Side-chain changes in a nanobody against a WYL domain-containing protein

Target, a WYL domain-containing protein from Betaproteobacteria (possibly a single domain of it): MQVIKEAIKNKQTLMICYKGLPRIIEAHVYGANSAGQEFVRGYQIGGASCTDEVGWKLLDVRKIQAVTIIPDQHFAKPRQGYVRNDPAITTVYAQV

Starting nanobody (VHH), numbered sequentially along the chain: EVQLVESGGGLVQAGGSLRLSCVASGIIIGTQIDAWYRQPPGNERDWVATIYGGVTIGADSVKGRFTVSRDNAKNTLYLQMNSLEPEDTATYYCWDLKRKIWGQGTLVTVSS

Predicted complex (target, then binder):
């Protein structure tokens, strides 16, 4: 998931297809839990989801079907509610 | 009331091309995420491709062969399908994410 690491490093907005639904995501953390399962903690600003459309999401990397960086779209600083040391992600590969 | 109308489907031989259109009747406000899905006979509806702000993303099975585009002045979403294969046979739907509405579908049949 090199694209996700790059987007986190540069605070670039992602367009993804997750479980068949398009989403626009500000990815903040990419890493793994204690069992080695990989996740992305991101703030959804657009698109669809099974829960609230806007807000914090924990995305299972295995269910991401496609991902691309949206050119020239950045977020300036972490979204409100961002928590470093996310208990769902115990091994961090990249974070904002 | 807003309706989505797909057109451009039909019978085409393998290796051929088709261009599908999806026209929205009425005023579409507030969404820039548009998508194509398809439902092969006897199967579930699958995601094909999405466009947002001029940026596109597509399923691996159609990458390099299908191109999604949008003409905002005509409120029209397009799907250009090239190098068609029999496995592309399906009813194709456009999707308005904000209103959560589907079009009625247009059937594409690809013969060998």
């Amino acid at each position: 998931m090199q694209v996700i690491k790059e987007a986190i490093k540069n605070k670039q907005t992602l367009m993804i297809c997750y479980k068949g639904l398009p989403r626009i995501i500000e990815a903040h953390v990419y890493g793994a839990n204690s069992a080695g399962q990989e996740f992305v903690r991101g703030y959804q600003i657009g698109g669809a989801s099974c829960t609230d459309e806007v807000g914090w999401k924990l995305l299972d990397v295995r269910k991401i079907q496609a991902v691309t960086i949206i050119p020239d779209q950045h977020f300036a600083k972490p979204r409100q509610g961002y928590v470093r040391n996310d208990p769902a992600i115990t091994t961090v590969y990249a974070q904002v | 009331e807003v309706q989505l109308v797909e057109s451009g489907g039909g019978l085409v031989q393998a290796g051929g091309s088709l261009r599908l259109s999806c026209v929205a009747s009425g005023i579409i406000i507030g969404t820039q995420i548009d998508a194509w899905y398809r439902q092969p006979p006897g199967n579930e509806r699958d995601w094909v491709a999405t466009i947002y702000g001029g940026v596109t993303i597509g399923a691996d099975s159609v990458k390099g062969r299908f191109t999604v585009s949008r003409d905002n002045a005509k409120n029209t979403l397009y799907l250009q399908m090239n190098s068609l294969e029999p496995e592309d046979t399906a009813t194709y739907y456009c999707w308005d994410l904000k209103r959560k509405i589907w079009g009625q579908g247009t059937l594409v049949t690809v013969s060998s």

All structures and binding effects described here were computed, and confirming them would take experiments.

1. Predicted affinity following G53→R turned out higher. Glycine at this CDR2 position had made no steady contact with the target, whereas the arginine hydrogen-bonded to Q73 in a target loop. A long side chain with a donor at its tip probably brought that amide within reach. The variant became the current lead.

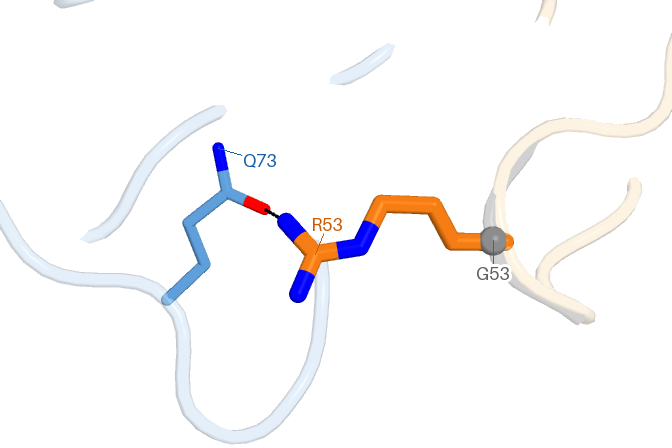
G53→R beside target Q73, with the old side chain in gray, the new one in orange and target residues in blue. In every panel, a dashed line is a polar contact in that particular model; the text counts only contacts that most of the models share.

2. For Y52→W, the predicted direction of binding was downward. The CDR2 tyrosine had rested against target M15, I24 and I70, a group of nonpolar side chains. Tryptophan retained only I24, and the neighboring binder residue R53 lost its hydrogen bond to target Q73. The larger indole may have fitted poorly in the space the tyrosine occupied. The change was discarded.

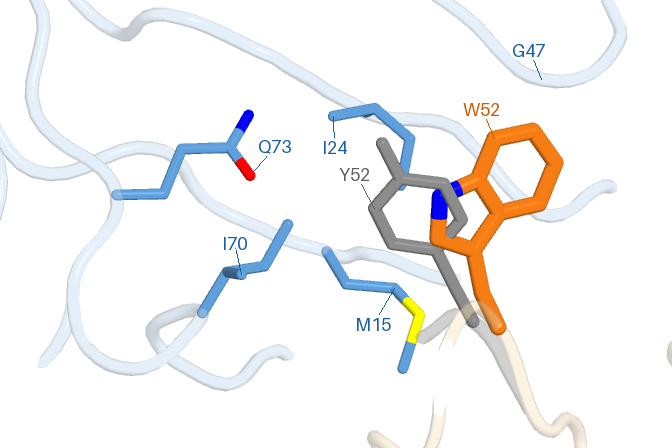
Y52→W with target M15, I24, G47, I70 and Q73.

3. The V55→T/L97→V variant was predicted to bind more strongly than the current lead. In CDR2, threonine kept the valine's contacts with target M15 and P71 and added I70. In CDR3, the shorter valine kept the leucine's contacts with target G47 and A48 and added P22, while binder W95 came to lie against target L21. Compact, β-branched side chains may have let the loops settle closer, but neither change was tested alone, so the credit could not be divided. Both were carried forward.

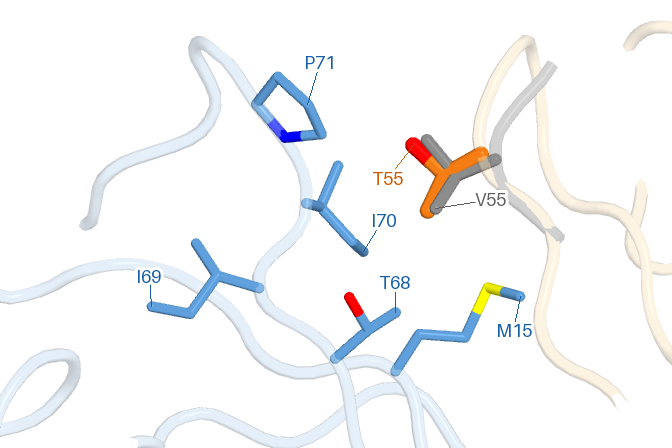
V55→T with target M15, T68, I69, I70 and P71.

4. The G58→Q variant roughly kept its predicted affinity. Glycine at this CDR2 position had only grazed target A66, and glutamine did the same. The added amide found no partner on the target, as might be expected at the margin of an interface. G58 was retained.

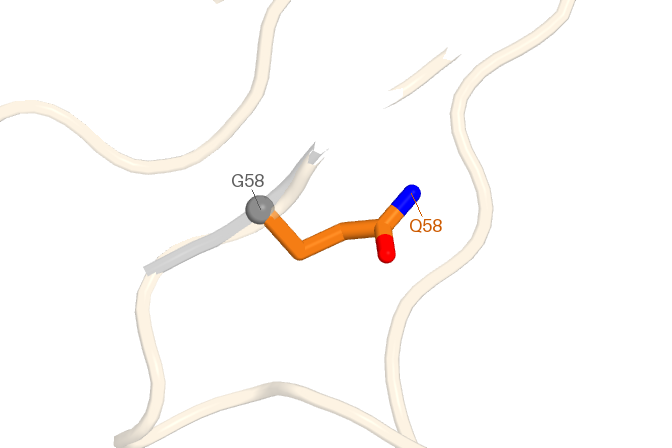
G58→Q, with no target residue near enough to be drawn.

5. Computed affinity following I33→Y turned out far lower. The CDR1 isoleucine had lain against P22 and I24 on a target strand. Tyrosine kept I24 but left P22 and reached to target G46 and G47. Its hydroxyl made no evident hydrogen bond, so one possible cost was placing a polar group against a largely nonpolar surface. The lead kept I33.

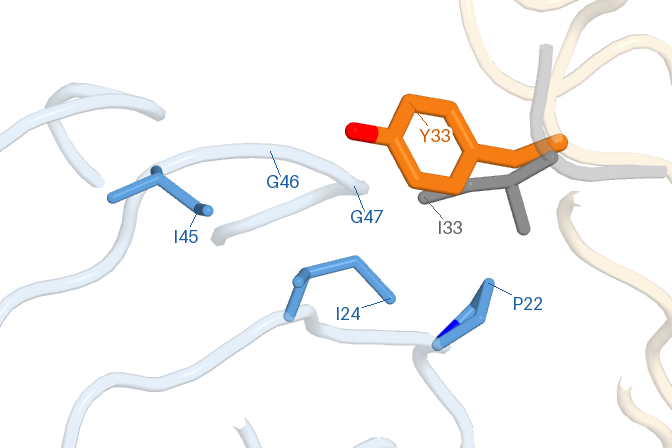
I33→Y with target P22, I24, I45, G46 and G47.

6. With T56→I, predicted binding moved in neither direction to any clear extent. The CDR2 threonine had brushed target M15 and T68, and isoleucine brushed only M15. The extra hydrophobic surface probably remained too far from the target to be buried. The change was not adopted.

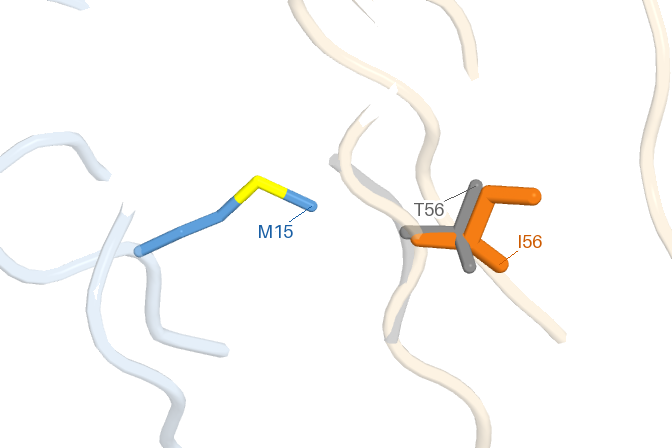
T56→I beside target M15.

7. The Y52→Q variant was expected to bind more weakly than the current lead. In that lead the tyrosine contacted target I24 and I70. Glutamine held only I24, and the hydrogen bond from binder R53 to target Q73 disappeared. These losses accompanied the decline, although the model did not establish either as its cause. Y52 stayed.

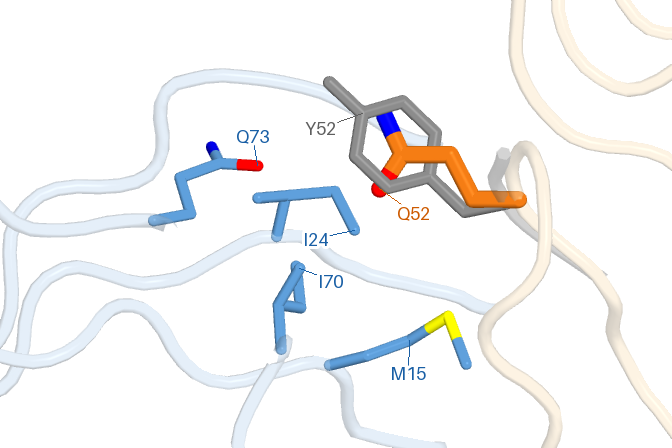
Y52→Q with target M15, I24, I70 and Q73.

8. The R53→K variant retained about the same modelled affinity. Lysine hydrogen-bonded to target Q73 just as arginine had. Both side chains are long, flexible and positively charged, with donors at the end, which suggested that reach and a donor mattered more than the guanidinium group itself. The lead continued with R53.

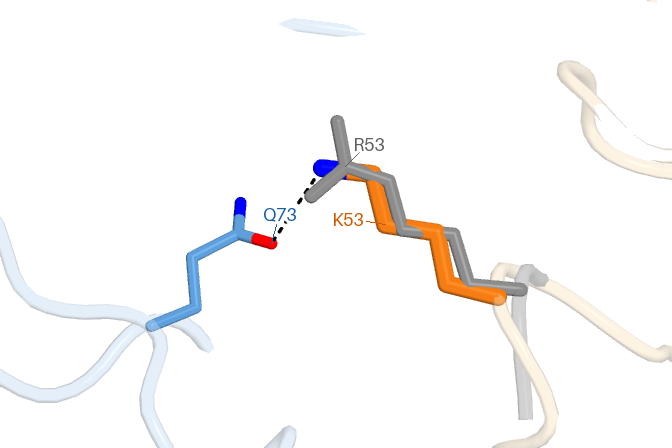
R53→K beside target Q73.

9. Predicted affinity following T50→M/W95→M was essentially unchanged. In CDR2, methionine preserved the threonine's contacts with target M15 and P22 and extended along the strand to I16 and C17. In CDR3, the tryptophan had covered target L21, P22 and A48, but its replacement made no stable contact. A gain at one position may have offset a loss at the other, or both effects may have been small. Neither change was kept.

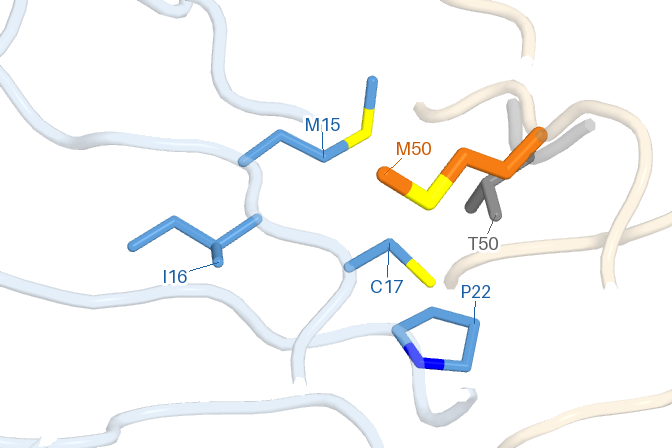
T50→M with target M15, I16, C17 and P22.

10. For Y52→H, the prediction showed no clear shift in binding. The smaller ring stayed on target I24 but gave up the tyrosine's contact with I70, and binder R53 no longer bonded to target Q73. Glutamine had lost the same interactions and fared worse, so these contacts did not explain the difference between them. The current lead was unchanged.

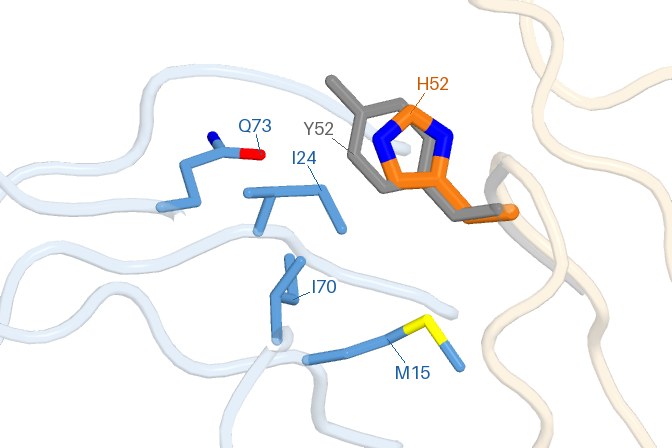
Y52→H with target M15, I24, I70 and Q73.

11. The Y52→L variant was predicted to bind far more weakly than the current lead. Leucine touched target M15 in place of the tyrosine's partners, I24 and I70. Hydrophobicity alone was evidently insufficient here. The replacements tried earlier had all stayed on I24, so leaving it may have contributed to the larger drop. The variant was set aside.

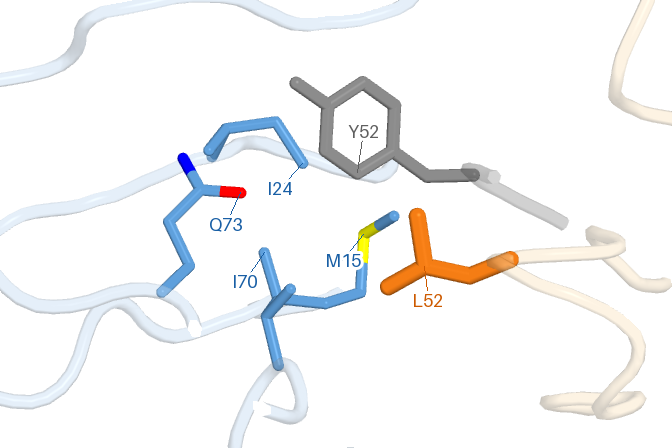
Y52→L with target M15, I24, I70 and Q73.

12. The I51→P variant lost a great deal of predicted affinity. The CDR2 isoleucine had made only marginal contact with target M15, yet with proline the complex could not be modelled with confidence. Proline removes a backbone NH and restricts the chain, so it may have distorted the segment that positions binder T50 and Y52. I51 was retained.

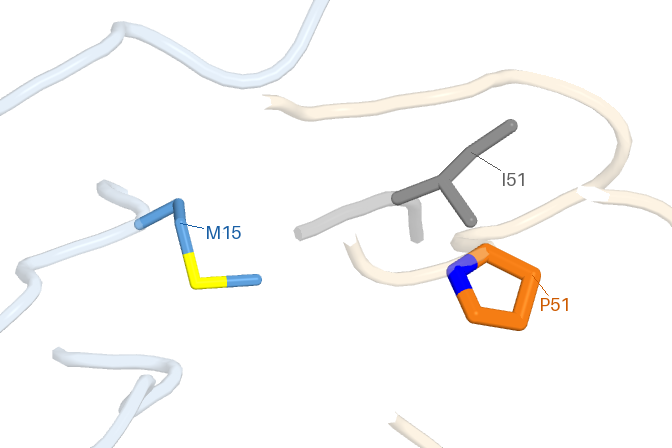
I51→P beside target M15.

13. Computed affinity following I33→F turned out higher. Phenylalanine kept the isoleucine's contacts with target P22 and I24 and added G47, where the absence of a side chain can let a ring approach the backbone. Binder K100 gained contact with target A48 as binder V97 lost it, and the bond from binder R53 to target Q73 was also lost. Phenylalanine differs from tyrosine only in lacking the hydroxyl, which pointed to that group, rather than the ring, as the earlier liability. This variant became the current lead.

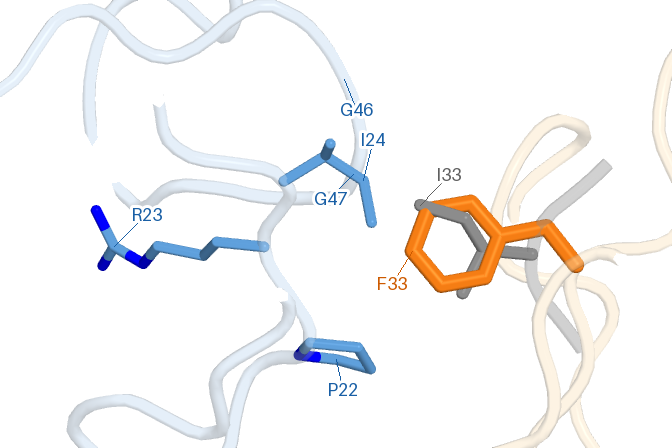
I33→F with target P22, R23, I24, G46 and G47.

14. With T50→I, predicted binding went sharply downward. Threonine in this lead contacted target P22, and isoleucine added M15 and C17. Binder F33 also gained target M15 and R23, and framework residue W47 gained target Q65, while binder W95 and K100 both left target A48. The rearrangement suggested that a bulkier branched side chain had shifted the binder at the expense of CDR3. Flexible methionine had been tolerated here, though alongside another change and in an earlier lead. T50 stayed.

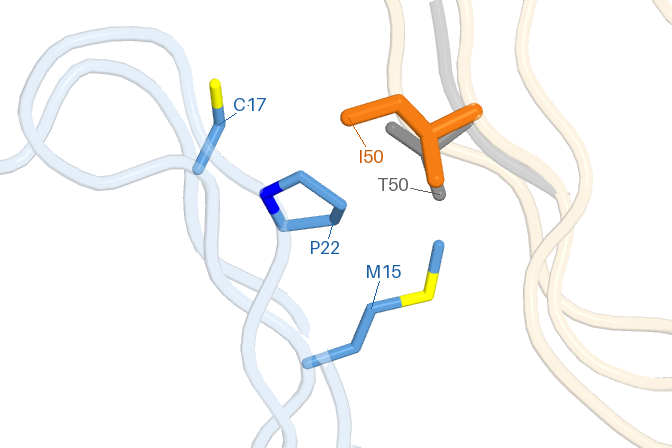
T50→I with target M15, C17 and P22.

15. The I57→L variant was predicted to bind about as strongly as the current lead. This CDR2 residue lay across target M15, I16, A66 and T68. Leucine kept all of these and added V67, and binder T55 picked up target I70. The strand surface appeared to accept either aliphatic isomer, with no evident benefit from the extra contacts. The change was not carried forward.

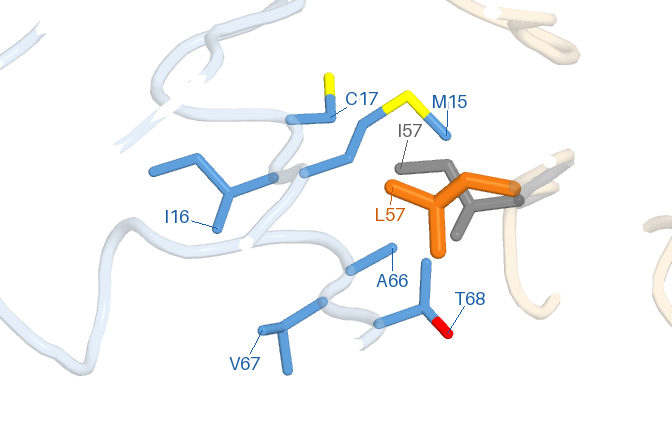
I57→L with target M15, I16, C17, A66, V67 and T68.

16. The Y52→N variant largely kept its expected affinity. Tyrosine in this lead lay against target M15, I24 and I70, whereas asparagine only skimmed M15 and I24. The contacts did not explain why so much packing could be lost at so little cost. F33, which also covered target I24, may have reduced the dependence on position 52, but this was not tested directly. The tyrosine was kept.

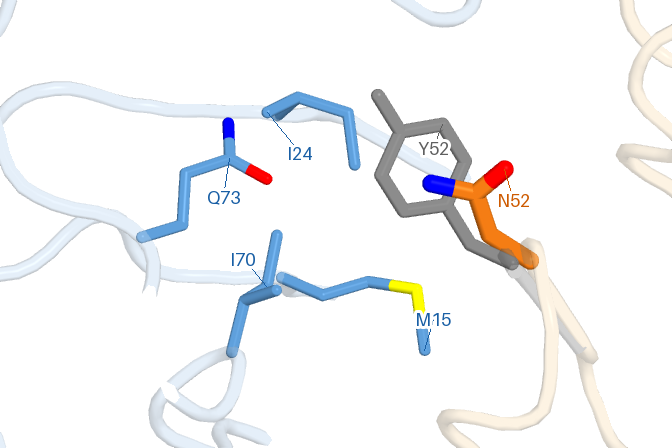
Y52→N with target M15, I24, I70 and Q73.

17. Predicted affinity following Y52→W/I57→Y turned out far lower. The original residues had together covered target M15, I16, I24, A66, T68 and I70, and the variant gave no reliable bound arrangement. Enlarging both may have crowded CDR2 against the target strands. Tryptophan alone had been unfavorable in an earlier lead, but I57→Y was never tested separately, so its share was unknown. Both changes were discarded.

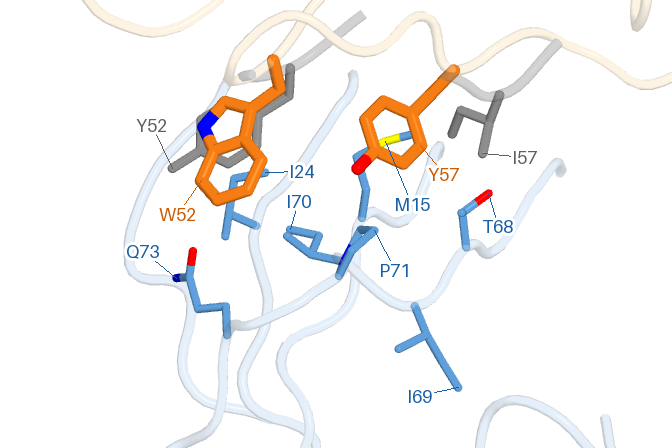
Y52→W/I57→Y with target M15, I24, T68, I69, I70, P71 and Q73.

18. For Y52→M, computed binding stayed about level. Methionine kept target I24 but lost the tyrosine's contacts with M15 and I70, while binder R53 regained its hydrogen bond to target Q73. The flexible side chain may have adapted to the site more readily than branched leucine, although the two were tested in different leads. The change was not adopted.

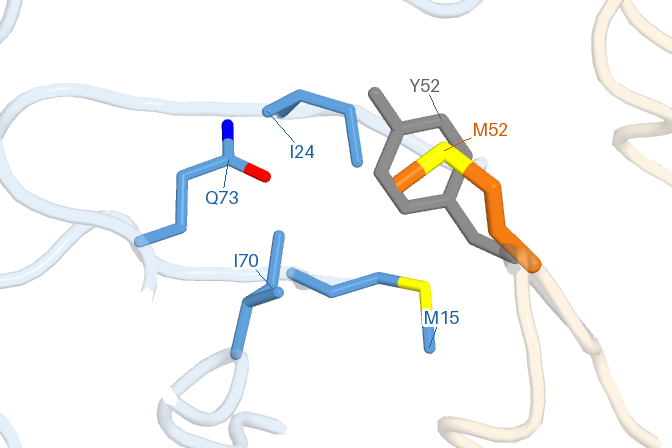
Y52→M with target M15, I24, I70 and Q73.

The best design overall was variant 13, which carried I33→F/G53→R/V55→T/L97→V. It was predicted to bind far more strongly than the starting nanobody, and its interface was modelled with confidence.

Final sequence: EVQLVESGGGLVQAGGSLRLSCVASGIIIGTQFDAWYRQPPGNERDWVATIYRGTTIGADSVKGRFTVSRDNAKNTLYLQMNSLEPEDTATYYCWDVKRKIWGQGTLVTVSS

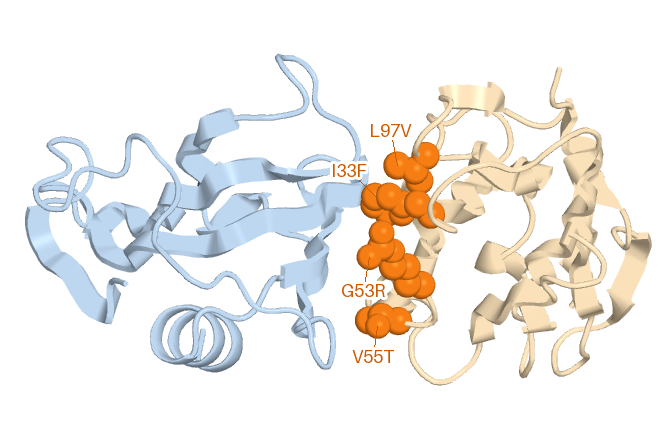
The final complex, with the target in pale blue, the binder in pale orange and the side chains that differ from the start as orange spheres.

The predictions favored a binder that covered the target's largely nonpolar strand surface with closely fitted side chains. At binder position 33 they favored phenylalanine, a ring without a hydroxyl, over target P22, I24 and G47. Position 50 was well served by a small threonine against target P22, and position 57 by isoleucine or leucine across target M15, I16, A66 and T68. At position 52, nothing tested surpassed tyrosine on target M15, I24 and I70. Histidine, asparagine and methionine were tolerated there, following no simple rule of size or polarity.

The compact residues T55, on target M15 and P71, and V97, on target P22 and G47, were favored as a pair. Arginine or lysine at position 53 could reach target Q73, although that bond was absent from the final model. The interface also included binder W95 on target L21, P22 and A48, and binder W47 on target C17 and A66. Its polar links were a hydrogen bond from binder Y37 to the backbone of target G20 and a salt bridge from binder K100 to target E53. The contributions of these last four binder residues were not tested individually.

The predictions argued against tyrosine at 33, isoleucine at 50, proline at 51, leucine, tryptophan or glutamine at 52, and enlarging 52 and 57 together. The larger side chains tried at the peripheral positions 56 and 58 offered no advantage, and added contacts did not by themselves raise predicted affinity.